# Designing a nanobody against a Pedobacter response regulatory domain

The target is a response regulatory domain-containing protein from Pedobacter.

Target sequence: MKTKILIVDDDEMTLLIHREVLKGSEFSFGAKYFNAAKPALKFIEKNLSYELSFLILLDLEMPGMDGWQLLDHLQISPYKNNIYVVLVTASENEEDKKRAAEYEEVHGFITKPFVIDHFKMLKGIKKVIDSF

Starting nanobody, numbered sequentially along the chain: QVQLQESGGGLVQAGDSLRLSCAASGRTSGIDTMGWFRQAPGKEREFVAASSLLTFYGDSVKGRFTISRNNAKNTVYLQMNSLKPEDTAVYYCVADVFGPDPEYGSWSSEEYWGQGTQVTVSS

This is the structural model for those sequences.
């Protein structure tokens, strides 16, 4: 199964940091970086298929549509089983972790900064995607 | 648009070494990362190695393969040592061009792929 990597965070500096961490890894080829949730949602909806899974690094706090609202849209999608979300947030809030666990599409929770050590989690998710 | 041309594949014995090359041409100024994937018959495409500011390797080749890059020539190399029959695959060069995404108003990496070169390792 093919995997498309999406990074969604309204902070442009954070997007660039995530890119530098991902650059050169197996996750960087063809990755897309969105500074808002709505354009990311439009891209996902336009490209949904049996043959494509999305692995999304998603920030929670964004103006307009926030990360929780994006998750709500994704979980009602007919292709929700092709959507894999890793939350990447500055929050150390246990309430956010508990809330995140209620979303079936959420497969990880990373407190910023996103670093190379987190690749083990991403590789594990990629293995699950590839098993289908 | 970027064009990628692999070379250096062939038939070798287990334990042998091979060196693959991949040259990029066309609009190469935006190339951020170059690397290698492979696909064995009946298997999914597997990450082998990539070079940007850092180097990355797939777990199955770590310690045996070395990626290097000549930025002036827009060329990436893969030195493959201690080859095993399970390394038999078509090896694809890949390049990422990172830049603005005019359709969705942020950034994307656009990937370009070579045609592949066959590496066959006999026991």

None of these binders has been made or tested, so every structure and every effect on binding is a prediction.

## Design 1: G to S at position 35

We begin in the binder's CDR1, where G35 makes no steady contact with the target. Serine here is disfavored by the calculation. It only grazes the target's F29, while the binder's T33 loses its packing against that ring. Even a small side chain may disturb the fit around F29, so we keep glycine.

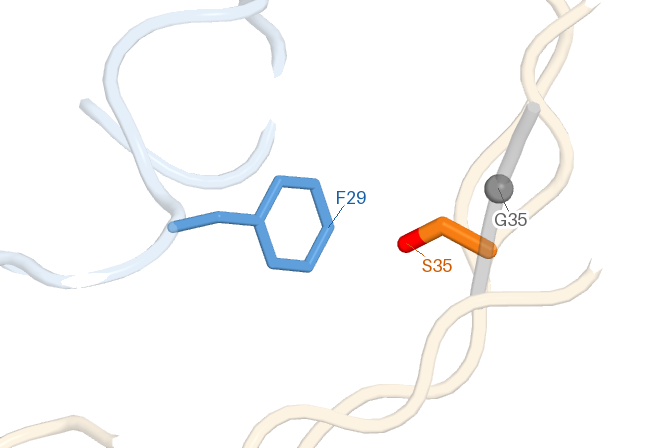
G to S at position 35 beside the target's F29, with the old side chain gray, the new one orange and target residues blue. The close-ups each come from a single predicted structure, whose polar contacts are dashed; the text goes by what most predictions agree on, which may be fewer bonds.

## Design 2: E to D at position 110

Next we shorten E110, a CDR3 residue with no lasting target contact. The mutation is predicted to be harmless. Aspartate keeps the charge and likewise stays clear of the target, which probably explains the indifference. The baseline stands.

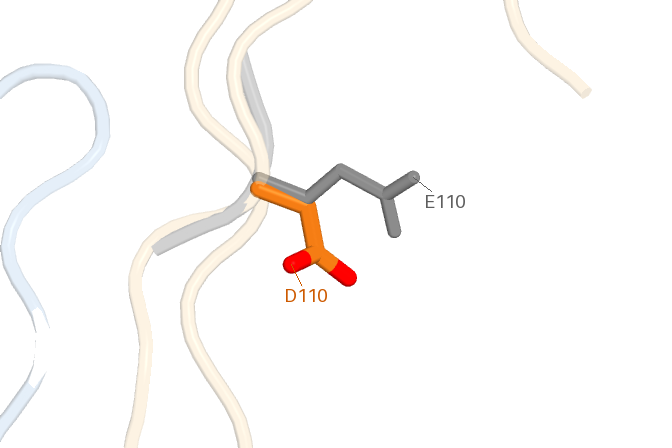
E to D at position 110, with no target residue near enough to draw.

## Design 3: A to L at position 50

Now take A50 in CDR2, whose methyl group rests against the target's G24 and F29. With leucine, predicted binding is far weaker. The complex no longer settles into a reliable pose, so we cannot read its contacts. The likely trouble is too much bulk for a tight space, and alanine stays.

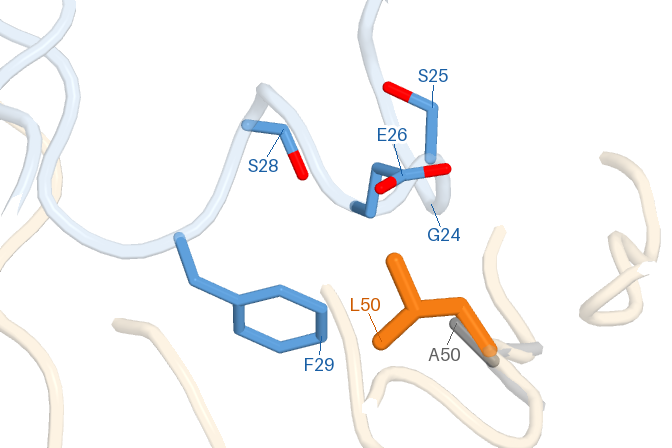
A to L at position 50, overlaid on the earlier pose, with the target's G24, S25, E26, S28 and F29.

## Design 4: F to T at position 56

Further along CDR2, F56 lays its ring against the target's G24, S25 and F119. Threonine outperforms it in silico. The small hydroxyl-bearing residue hydrogen-bonds to the backbone of G24, and the binder's D96 gains a hydrogen bond to the target's S28. This loop's exposed backbone seems to suit a polar partner better than a large ring. T56 joins the baseline.

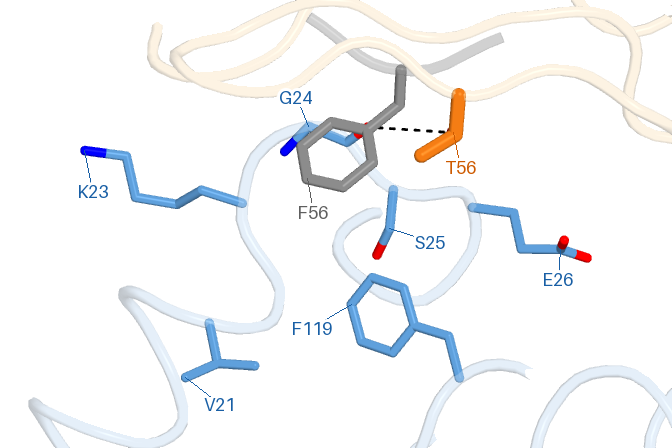
F to T at position 56, with target residues including G24, S25 and F119.

## Design 5: W to L at position 107

In CDR3, W107 hydrogen-bonds to the target's E12, packs against Y33 and pairs with the Y33 backbone. The leucine design ranks lower. Only the backbone pairing survives, and the binder's D96 also loses its bond to S28. Leucine lacks the indole's hydrogen-bond donor and flat face, which may matter in this baseline. We retain tryptophan.

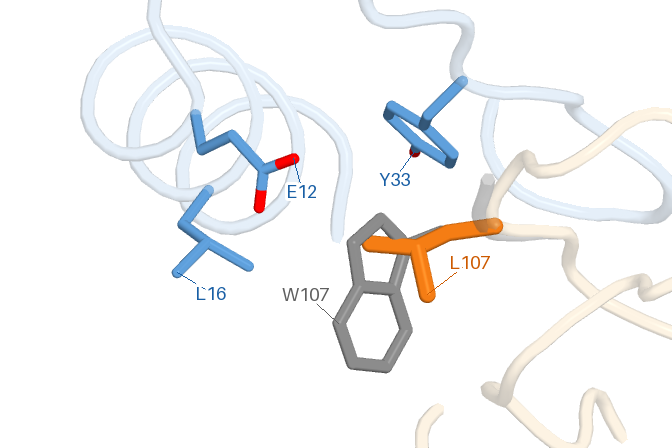
W to L at position 107, with the target's E12, L16 and Y33.

## Design 6: L to M at position 54

Back in CDR2, L54 leans on I116 in a target helix. Methionine leaves predicted binding essentially unchanged. It touches the same isoleucine, so one hydrophobic side chain apparently does the job of the other. Leucine remains in the baseline.

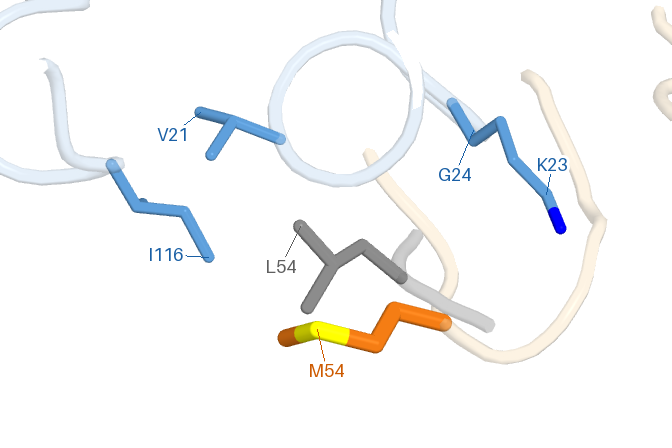
L to M at position 54, with the target's V21, K23, G24 and I116.

## Design 7: D to L at position 96

Consider D96 in CDR3, which forms a salt bridge with the target's R19, hydrogen-bonds to S28 and touches F29. Leucine is strongly disfavored by the calculation. It packs against S28 and F29 but can make neither polar interaction, and the binder's S106 and S109 lose hydrogen bonds to the target backbone. The carboxylate probably helps hold CDR3 in place, so we keep it.

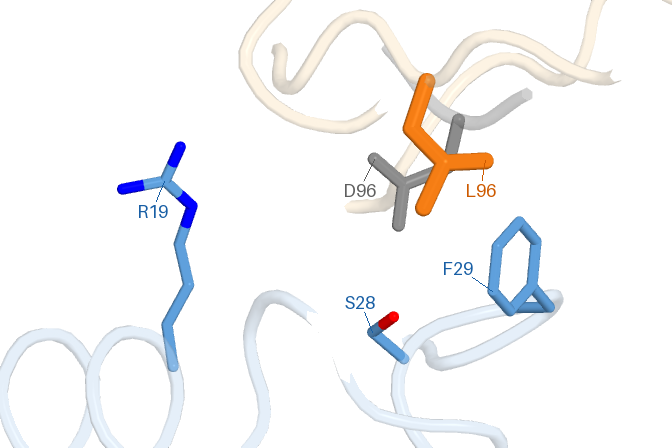
D to L at position 96, with the target's R19, S28 and F29.

## Design 8: S to F at position 108

S108, also in CDR3, sits against K32 on a target strand. Phenylalanine is predicted to be very harmful. The ring still touches K32, and the bond from the binder's D96 to S28 disappears, but these contacts hardly explain so large a drop. Perhaps the ring crowds the backbone pairing on either side. Serine stays.

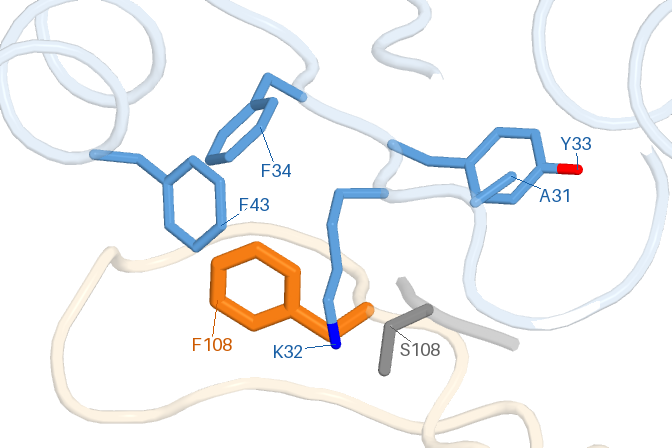
S to F at position 108, with the target's A31, K32, Y33, F34 and F43.

## Design 9: L to R at position 54

We return to L54 and its hydrophobic contact with the target's I116. With arginine, predicted binding is stronger. The new residue still packs against I116 and adds hydrogen bonds to the backbone of V21 and K23, while the binder's S52 gains one to the backbone of G24.

Why might this succeed where methionine makes no difference? Arginine has a hydrocarbon stem, but it ends in donors that suit the free carbonyls where a helix gives way to a loop. We carry R54 forward.

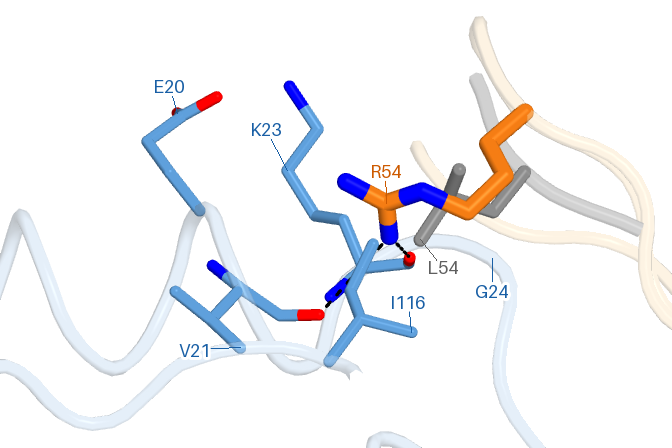
L to R at position 54, with target residues including V21, K23, G24 and I116.

## Design 10: A to D at position 50

In the current baseline, A50 contacts the target's S25 and F29. Aspartate underperforms in silico. It hydrogen-bonds to the backbone of G24 and packs against G24 and F29, but the binder's T33 loses its hold on G24, and D96 its bond to S28. A larger, charged group in this confined spot seems to cost more than it brings. The baseline is unchanged.

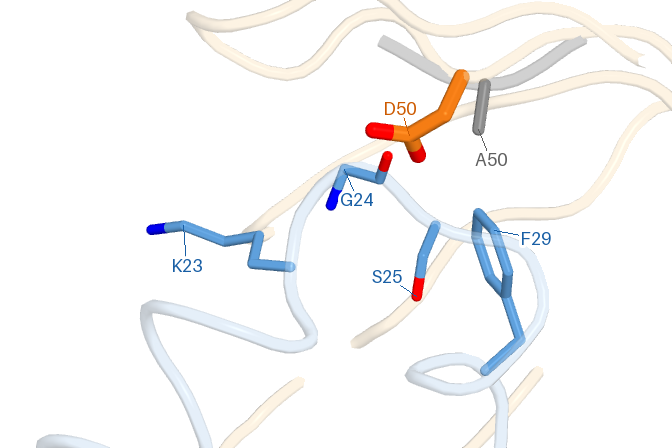
A to D at position 50, with the target's K23, G24, S25 and F29.

## Design 11: A to P at position 50

Here proline replaces the same alanine, next to the target's S25 and F29. This design ranks lower than the baseline. P50 touches G24 instead, and the binder's T33 and S52 both lose their hydrogen bonds to the G24 backbone. Taken with leucine and aspartate, this suggests a site with little tolerance for a change of shape. We keep alanine.

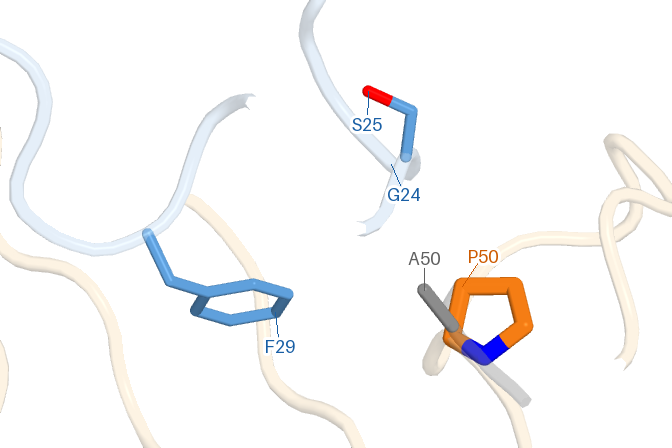
A to P at position 50, with the target's G24, S25 and F29.

## Design 12: S to N at position 109

S109 in CDR3 pairs through its backbone with the target's G30 and A31. Asparagine is favored by the calculation. It preserves that pairing and adds hydrogen bonds to both the backbone and side chain of S28, while the binder's E111 gains one to the G30 backbone. The longer amide, able both to donate and to accept, probably reaches partners that serine cannot. N109 enters the baseline.

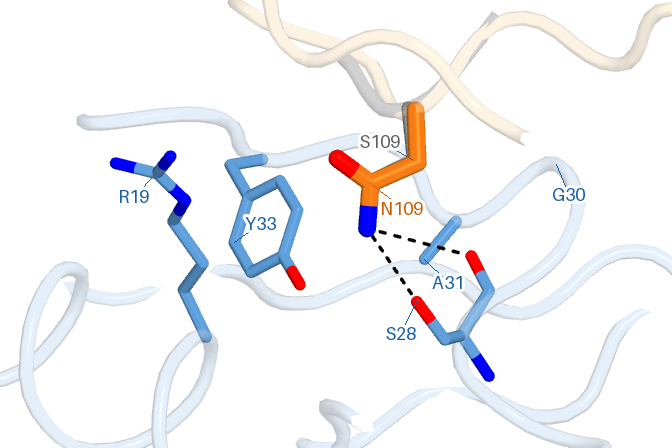
S to N at position 109, with target residues including S28, G30 and A31.

## Design 13: W to D at position 107

Look again at W107, whose only steady contact in this baseline is backbone pairing with the target's Y33. Aspartate is predicted to be neutral, and the pairing persists. Leucine was tried when the indole still engaged E12 and the Y33 ring, so there may now be less to lose. Because the baselines differ, we cannot rank the two replacements directly. Tryptophan stays.

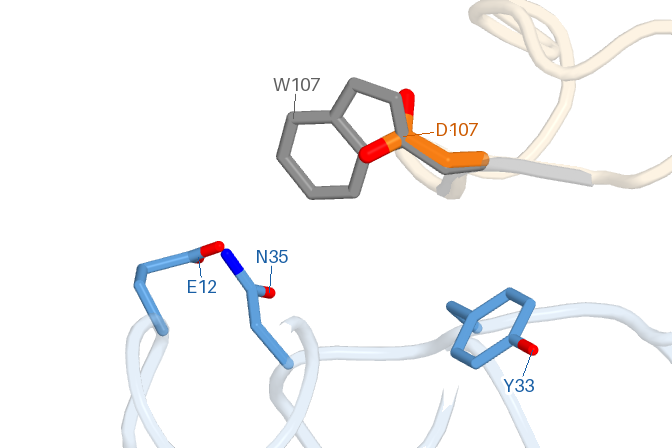
W to D at position 107, with the target's E12, Y33 and N35.

## Design 14: V to H at position 94

At the base of CDR3, V94 packs against the target's F29. Histidine underperforms by a wide margin in silico. It still touches F29, but the binder's D96 shifts its hydrogen bond from S28 to G30, and N109 and E111 lose theirs to the G30 backbone. A bigger, polar ring probably distorts the fit around F29 and with it the nearby strand pairing. We keep valine.

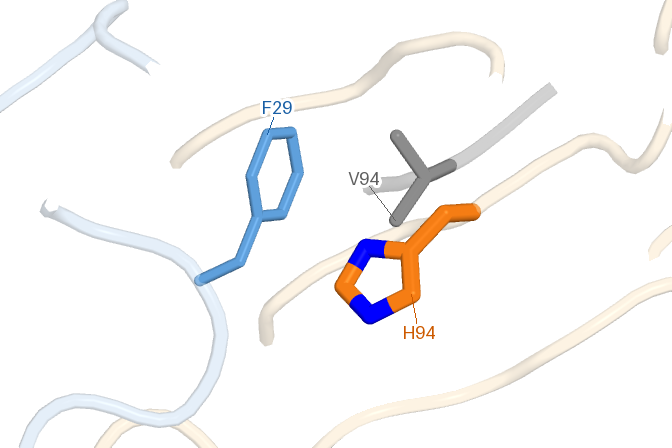
V to H at position 94, beside the target's F29.

## Design 15: R to L at position 54

Now we put leucine back in place of R54, which touches the target's I116 and bonds to the V21 and K23 backbone. The reversal is predicted to be harmful. Packing against I116 remains, but those hydrogen bonds vanish, as does the one from the binder's S52 to G24. This supports the idea that arginine's polar tip supplies its advantage, and R54 stays.

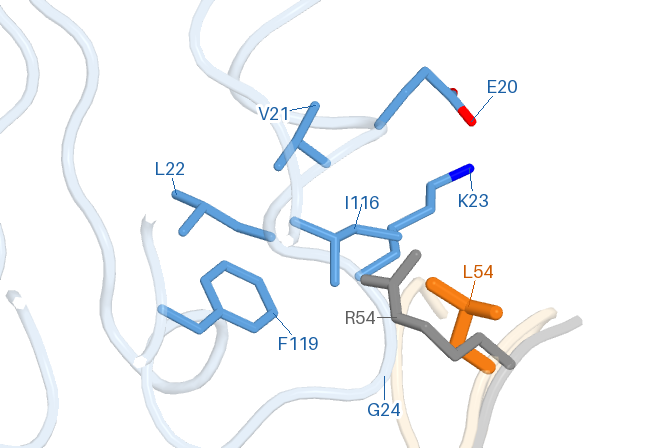
R to L at position 54, with target residues including V21, K23, G24 and I116.

## What this target asks of a binder

The best design is design 12, which carries F to T at position 56, L to R at position 54 and S to N at position 109. It ranks far higher than the starting nanobody, with a confidently predicted interface.

Final sequence: QVQLQESGGGLVQAGDSLRLSCAASGRTSGIDTMGWFRQAPGKEREFVAASSLRTTYGDSVKGRFTISRNNAKNTVYLQMNSLKPEDTAVYYCVADVFGPDPEYGSWSNEEYWGQGTQVTVSS

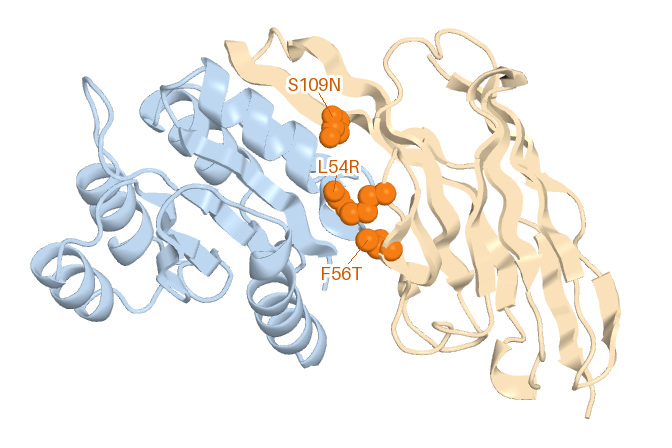
The final complex, with the target pale blue, the binder pale orange and the mutated side chains as orange spheres.

The predictions favor hydrogen-bonding side chains along the target's stretch from V21 to S28. On the binder, that means arginine at 54, which also covers the target's I116, threonine at 56, aspartate at 96 and asparagine at 109.

Around the target's F29, they favor a close, compact fit: the binder's G35, A50 and V94, alongside the contacts from T33 and F37. Along the target's strand, they favor backbone pairing from binder positions 107 and 109, with a small residue at 108. Position 110 tolerates either acidic residue, and the importance of the side chain at 107 appears to depend on context.

The model also places the binder's F98 and Y104 against target aromatics, and its D32, D101 and E103 in salt bridges, though no mutation probes these. What the calculations disfavor is extra bulk, charge or proline at the tight sites beside F29, a large ring at 108, and trading a well-placed polar group for hydrophobic contact alone.